The binder covers a largely nonpolar patch of helices and loops, with a few charged side chains, on an Antitoxin Xre/MbcA/ParS-like toxin-binding domain-containing protein from Micrococcales. All structures and binding effects described here are computed, and none is measured.

Target sequence: MTDSATRVSGPRVQINAHARSVELSVTDVAAALQEQLGQALLSVIVGRDTRTVARWVSGDVQPPQASEQRLRDTLQIMTLLTTTDAAPVARAWFMGMNPRLNDETPAEVLAEGRAREVLAAARAFINAA

Starting minibinder, 93 residues: EEEEEESEEEREKKMERRAERYGKILEELDDEKIKILLAPIAAQDNKENLKLLKKLIDYSSKQSPDRFEPIAKTFSKFFSKSKLIEKEEEKKE

Folding the sequences together gives this model.
Amino acid sequence: MTDSATRVSGPRVQINAHARSVELSVTDVAAALQEQLGQALLSVIVGRDTRTVARWVSGDVQPPQASEQRLRDTLQIMTLLTTTDAAPVARAWFMGMNPRLNDETPAEVLAEGRAREVLAAARAFINAA
Amino acid sequence: EEEEEESEEEREKKMERRAERYGKILEELDDEKIKILLAPIAAQDNKENLKLLKKLIDYSSKQSPDRFEPIAKTFSKFFSKSKLIEKEEEKKE
């Protein structure tokens, strides 16, 4: 029985986004990441210019599957980091040289498609806190 | 195969490109967010992060000297261990 608790479908997706980021549209994933990381850093992570990223966020263009996967991986990592830190701190983490990533930055490693390594580094980061 | 052994020159070129890409990110942030972003990098006192910080501030200062001069001074204490930033400021006459 649907009540006023379901006024807008958006909260259900946000509440259960942890069950799977795969339930969010890629447009919503891109929009959330742009809000949290900013357009320029997101462009570095996905390896596309800011104009392309803006079109993904607006829904004018659908990202290719490889880009979609990177967006979803980035959201998973960002969600993990923001359980312990505010978004600006998580953003800084993506840009700092990381010893667990052979002194590369997480943004660059993610841009190379190595999301599993970045996720492992993110888990290590939050566990050390 | 030589693909894994980066020369020091290749590492330096990577660092220059990194500083350029990330410097453009700093230009989009206000000064408070820039300090929040740079402070964790500076605080680690890790040679690679201090090198990144120096290159990043150097790049950004060329793009926006008035804005980044105070920021560079805020972080120059972290460069005292390397001494390069202090000498560069004295050479600017």
């Amino acid at each position: 029985m649907t009540d006023s608790a379901t006024r807008v479908s958006g909260p259900r997706v946000q509440i259960n986004a942890h069950a799977r980021s795969v339930e969010l549209s890629v447009t919503d994933v891109a929009a959330a990441l742009q809000e949290q990381l900013g357009q320029a850093l997101l462009s570095v992570i996905v390896g596309r210019d800011t104009r392309t990223v803006a079109r993904w966020v607006s829904g004018d263009v659908q990202p290719p599957q490889a880009s979609e996967q990177r967006l979803r991986d980035t959201l998973q990592i960002m969600t993990l980091l923001t359980t312990t830190d505010a978004a600006p701190v998580a953003r800084a983490w993506f840009m700092g040289m990381n010893p667990r990533l052979n002194d590369e930055t997480p943004a660059e490693v993610l841009a190379e498609g190595r999301a599993r390594e970045v996720l492992a580094a993110a888990r290590a980061f939050i566990n050390a806190a | 195969e030589e693909e894994e052994e980066e020369s020091e020159e290749e590492r330096e070129k990577k660092m220059e490109r990194r500083a350029e890409r990330y410097g453009k990110i700093l230009e989009e942030l206000d000064d408070e967010k820039i300090k929040i972003l740079l402070a964790p990098i500076a605080a680690q006192d890790n040679k690679e992060n201090l090198k990144l910080l120096k290159k990043l501030i150097d790049y950004s200062s060329k793009q926006s000297p008035d804005r980044f001069e105070p920021i560079a001074k805020t972080f120059s204490k972290f460069f005292s261990k390397s001494k390069l930033i202090e000498k560069e400021e004295e050479k600017k006459e």

Every mutation is in the binder. Each variant is built on and compared with the incumbent, the best design so far. The first incumbent is the starting design, whose placement on the target is uncertain.

## Variant 1: Asn49 to Met

With Asn49 to Met, the binder is predicted to grip the target worse. A polar amide in helix 3 gives way to a flexible nonpolar chain. Neither version docks reliably, so contacts cannot explain the drop.

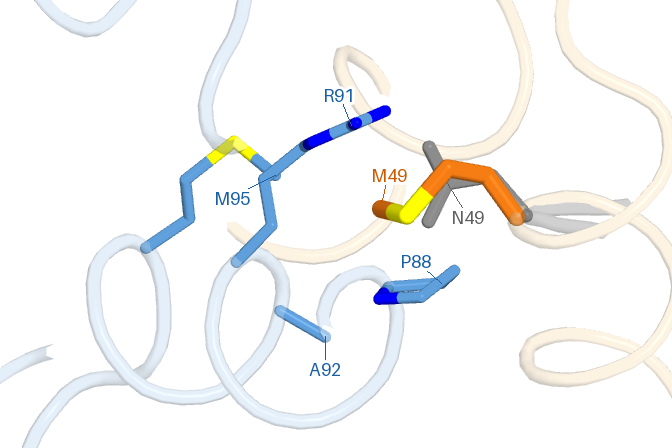
Asn49 to Met near target Pro88, Arg91, Ala92 and Met95, with the old binder laid onto the new pose (old side chain gray, new orange, target blue). Throughout, dashed lines are the polar contacts of just the one model drawn; the text follows the consensus of the predictions, so the two can differ.

## Variant 2: Glu28 to Tyr

The Glu28 to Tyr variant shows reduced predicted binding. It trades a negative charge in helix 1 for an aromatic ring, and the binding mode stays unresolved.

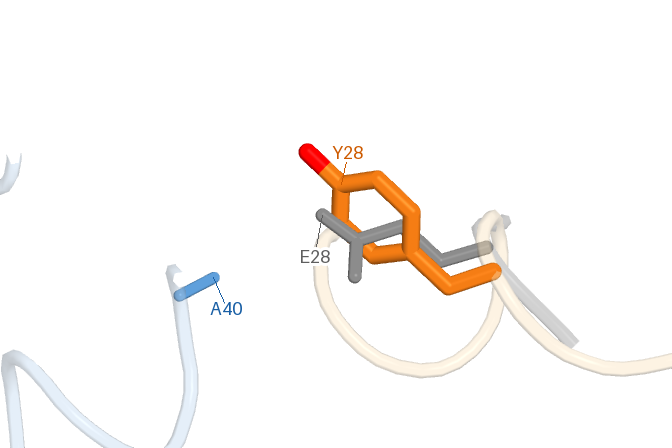
Glu28 to Tyr near target Ala40, with the old binder laid onto the new pose.

## Variant 3: Arg18 to Trp

It would seem that Arg18 to Trp leaves predicted affinity lower. Tryptophan brings bulk to helix 1 and removes a positive charge, but without a trustworthy complex the cause is unclear.

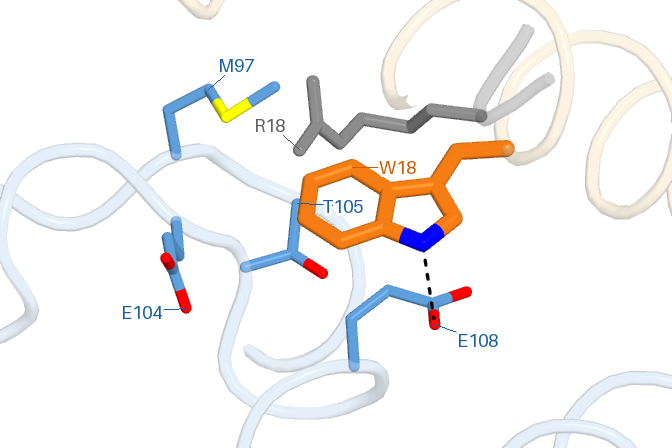
Arg18 to Trp with target Met97, Glu104, Thr105 and Glu108.

## Variant 4: Asn49 to Phe

Should Asn49 to Phe be adopted, the target is expected to be held more weakly. Like methionine, this larger nonpolar side chain fails to settle the binder in place.

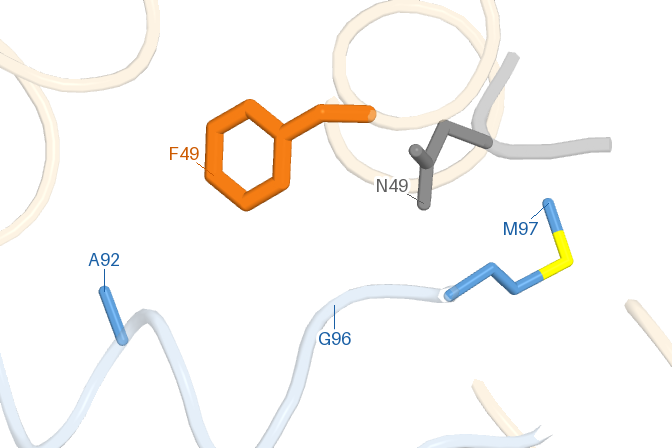
Asn49 to Phe with target Ala92, Gly96 and Met97.

## Variant 5: Leu52 to Lys

With Leu52 to Lys, the modelled grip is worse. A charge replaces a hydrophobic side chain in helix 3, and again there are no dependable contacts to interpret. The starting design remains the incumbent.

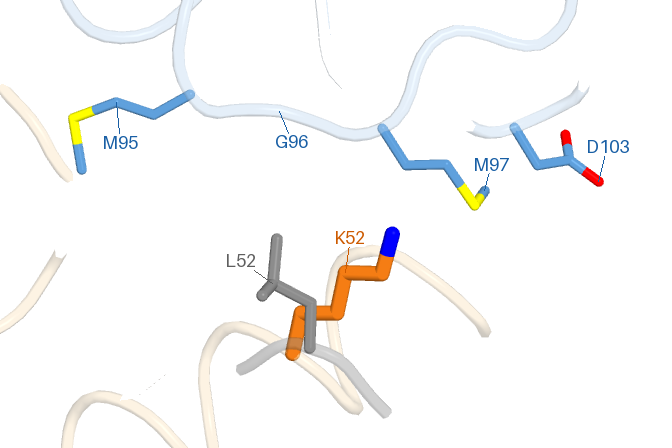
Leu52 to Lys with target Met95, Gly96, Met97 and Asp103.

## Variant 6: Glu48 to Gln

The Glu48 to Gln variant shows improved predicted binding and becomes the incumbent. The binder now has a well-defined position, with Gln48 in helix 3 resting against target Met97 and Asp103. Glutamine keeps glutamate's shape without its charge, which plausibly removes repulsion from that aspartate.

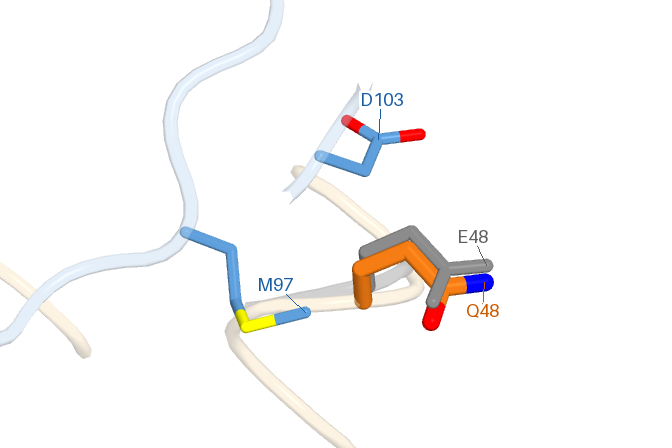
Glu48 to Gln with target Met97 and Asp103.

## Variant 7: Tyr22 to Phe

Tyr22 to Phe appears to leave computed affinity higher, and it is carried forward. In helix 1, the tyrosine lies against target Met95 and Thr105 and hydrogen-bonds to the threonine. Phenylalanine keeps both neighbours and gives up the bond. The ring seems to be what counts, and the bond may not repay the cost of drawing a hydroxyl out of water.

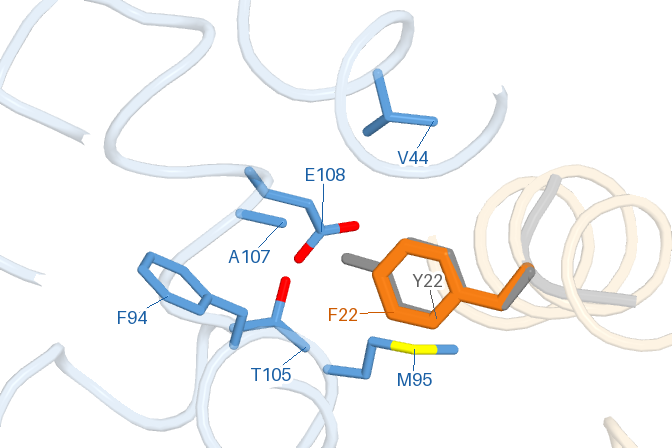
Tyr22 to Phe with target Val44, Phe94, Met95, Thr105, Ala107 and Glu108.

## Variant 8: Asp45 to Asn

Should Asp45 to Asn be adopted, the target is predicted to be held about equally tightly. Charged or neutral, this loop residue has no lasting contact with the target. Elsewhere, binder Glu28 slips off target Ala40 at no evident cost. The incumbent stays.

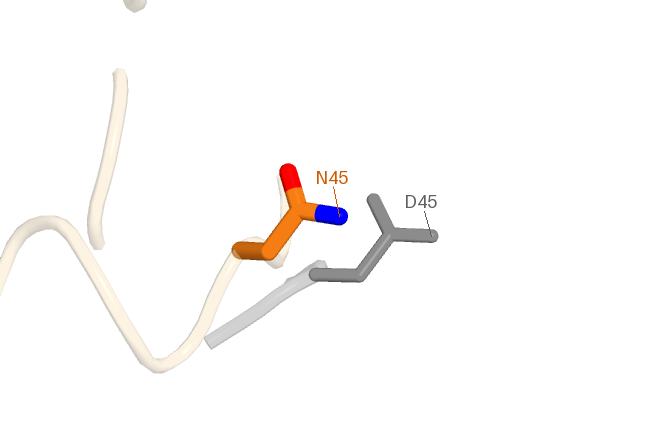
Asp45 to Asn, with no target residue close enough to draw.

## Variant 9: Glu28 to Lys

With Glu28 to Lys, the binder is expected to grip worse, and the mutation is dropped. Both side chains touch target Ala40, so the contacts do not show why reversing the charge hurts.

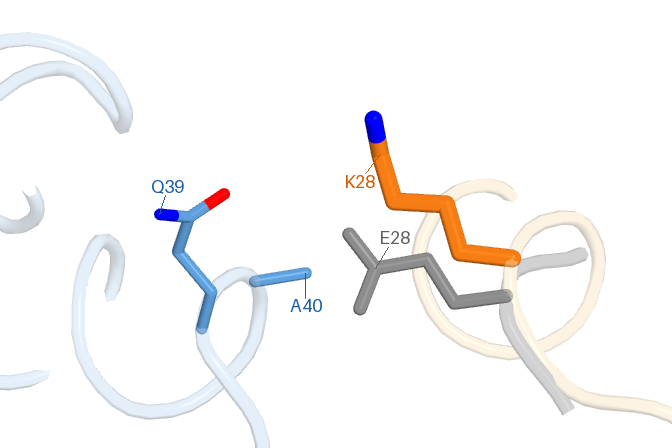
Glu28 to Lys with target Gln39 and Ala40.

## Variant 10: Asn49 to Gln

The Asn49 to Gln variant shows greatly reduced predicted binding and is discarded. Asn49 sits against target Gly96 and Met97 and hydrogen-bonds to the Met97 backbone. With glutamine, just one methylene longer, the binder no longer docks reliably. The site probably needs a short amide that meets the backbone at the proper distance, which would also fit the results for methionine and phenylalanine.

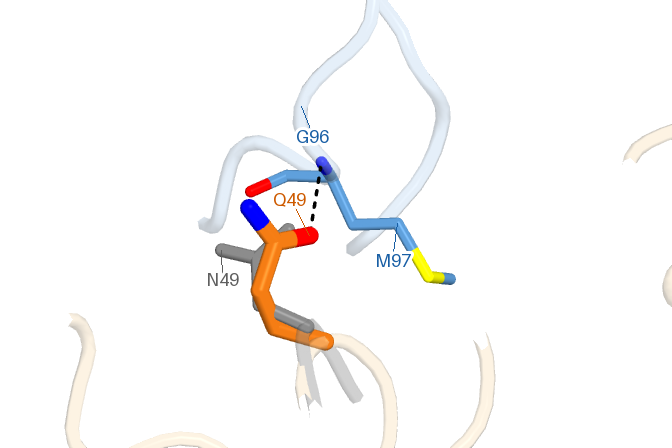
Asn49 to Gln with target Gly96 and Met97.

## Variant 11: Pro40 to Asn, Gln44 to Leu, Asp45 to Asn

Together, Pro40 to Asn, Gln44 to Leu and Asp45 to Asn seem to leave predicted affinity much higher, and all three enter the incumbent. In helix 2, Pro40 touches target Ala92, whereas Asn40 meets Val89 and binder Ile41 takes up Ala92. Gln44 only grazes target Met97, while Leu44 nestles against Trp93 and Gly96. Asn45 still has no stable partner. Binder Glu28 leaves target Ala40, and binder Gln48 leaves Asp103.

Leucine suits a tryptophan's nonpolar surface, and removing proline may let the helix seat better. Asp45 to Asn made little difference alone, which points toward the other two mutations, but neither is tested separately.

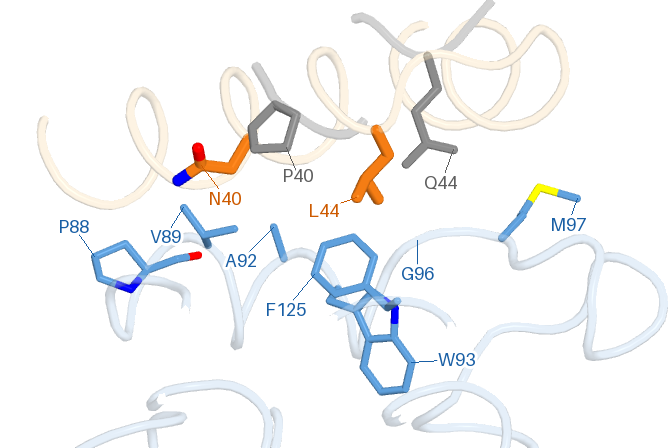
Pro40 to Asn and Gln44 to Leu with target Pro88, Val89, Ala92, Trp93, Gly96, Met97 and Phe125.

## Variant 12: Glu4 to Arg, Leu29 to Tyr, Asp66 to Lys

Should Glu4 to Arg, Leu29 to Tyr and Asp66 to Lys be adopted, the modelled hold will be about as tight. Positions 4 and 66, in helices 1 and 4, engage nothing consistently before or after. Unlike the leucine, loop residue Tyr29 reaches the target, hydrogen-bonding to the backbone of the target's Leu37. Binder Ile25 gains target Val44, while the binder's own Leu37 loses Arg91. These shifts may cancel, and none of the mutations is kept.

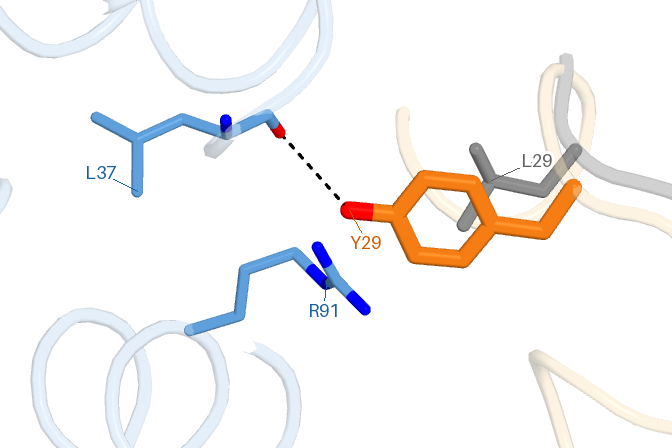
Leu29 to Tyr with target Leu37 and Arg91.

## Variant 13: Glu3 to Asp

With Glu3 to Asp, the predicted grip is about the same. The mutation shortens an acidic side chain early in helix 1, where neither form has a regular target partner. The incumbent stands.

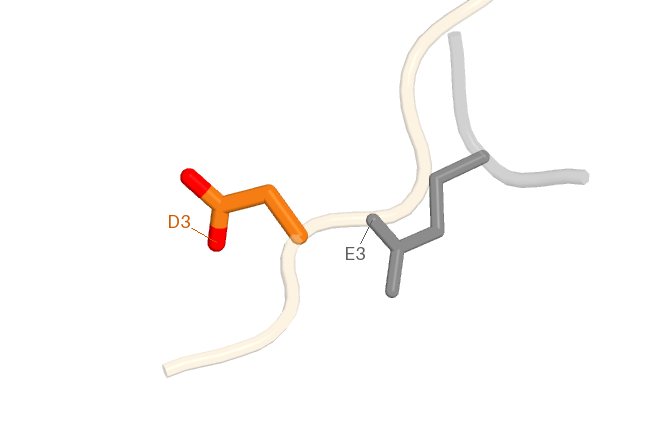
Glu3 to Asp, with the old binder laid onto the new pose and no target residue close enough to draw.

## Variant 14: Leu37 to Ile

The Leu37 to Ile variant shows reduced computed binding and is set aside. From helix 2, leucine spans target Arg91, Ala92 and Met95, but isoleucine misses Arg91. Binder Asn40 moves from target Val89 to Ala92, binder Ile41 loses Ala92, and binder Asn49 loses Gly96. Binder Glu28 and Gln48 regain target Ala40 and Asp103, respectively. Branching closer to the backbone probably changes how the helix sits.

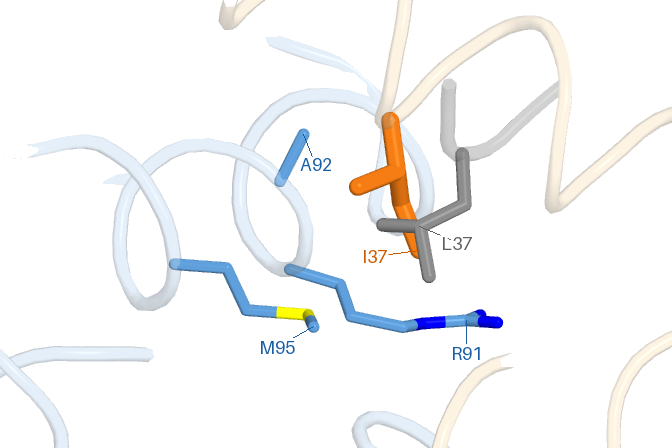
Leu37 to Ile with target Arg91, Ala92 and Met95.

## Variant 15: Asn40 to Arg

It would seem that Asn40 to Arg leaves predicted affinity lower, so asparagine stays. Arginine keeps target Val89 and adds Ala92, which binder Ile41 loses, while binder Gln48 returns to target Asp103. A long, charged side chain may be a poor substitute for isoleucine on this nonpolar spot.

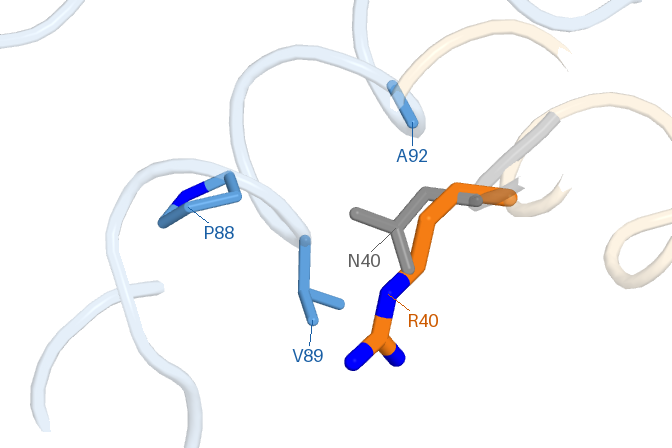
Asn40 to Arg with target Pro88, Val89 and Ala92.

## Variant 16: Lys33 to Glu

Should Lys33 to Glu be adopted, the target is expected to be held about equally tightly. Neither charge at this helix 2 position finds a persistent target contact, and the incumbent is unchanged.

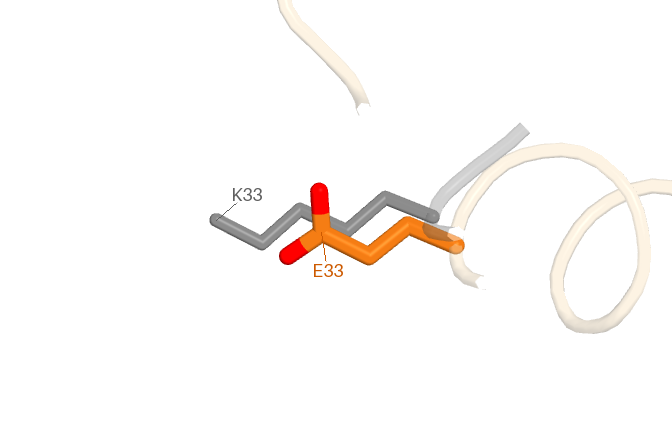
Lys33 to Glu, with no target residue close enough to draw.

## What the target wants

The best design overall is variant 11, carrying Tyr22 to Phe, Pro40 to Asn, Gln44 to Leu, Asp45 to Asn and Glu48 to Gln. It has a confidently modelled interface and is predicted to bind far better than the start.

Final sequence: EEEEEESEEEREKKMERRAERFGKILEELDDEKIKILLANIAALNNKQNLKLLKKLIDYSSKQSPDRFEPIAKTFSKFFSKSKLIEKEEEKKE

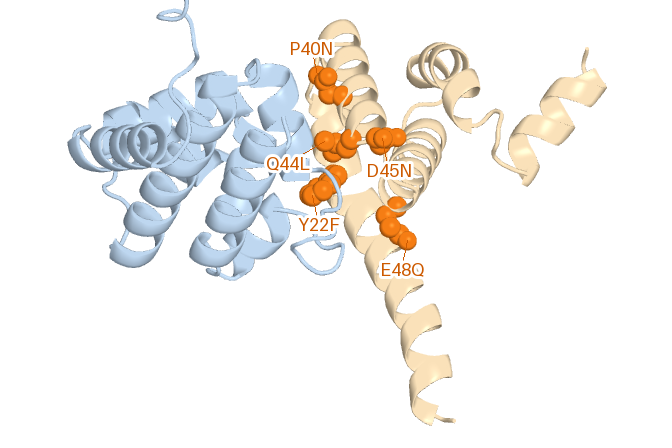
The whole final complex, target pale blue and binder pale orange, with side chains that differ from the start as orange spheres.

The predictions favor hydrophobic cover for the target's two methionines. Binder Phe22, Ile25 and Leu37 gather around target Met95, while binder Met15 and Leu52 meet Met97. Binder Ile36, Ile41 and Leu44 extend this cover to target Pro88, Ala92 and Trp93, respectively.

The favored polar residues are specific: a short asparagine at binder position 49 for the target's Met97 backbone, a neutral glutamine at 48, and asparagine over arginine at 40. Binder Arg18 and Arg21 form salt bridges with target Glu108.

The predictions argue against larger side chains at binder position 49, a negative charge at 48, a ring hydroxyl at 22 and isoleucine at 37. They also disfavor tryptophan at 18, lysine at 52, and tyrosine or lysine at 28, for less certain reasons. Mutations at positions with no steady hold on the target, such as 3, 33 and 45, make little predicted difference alone.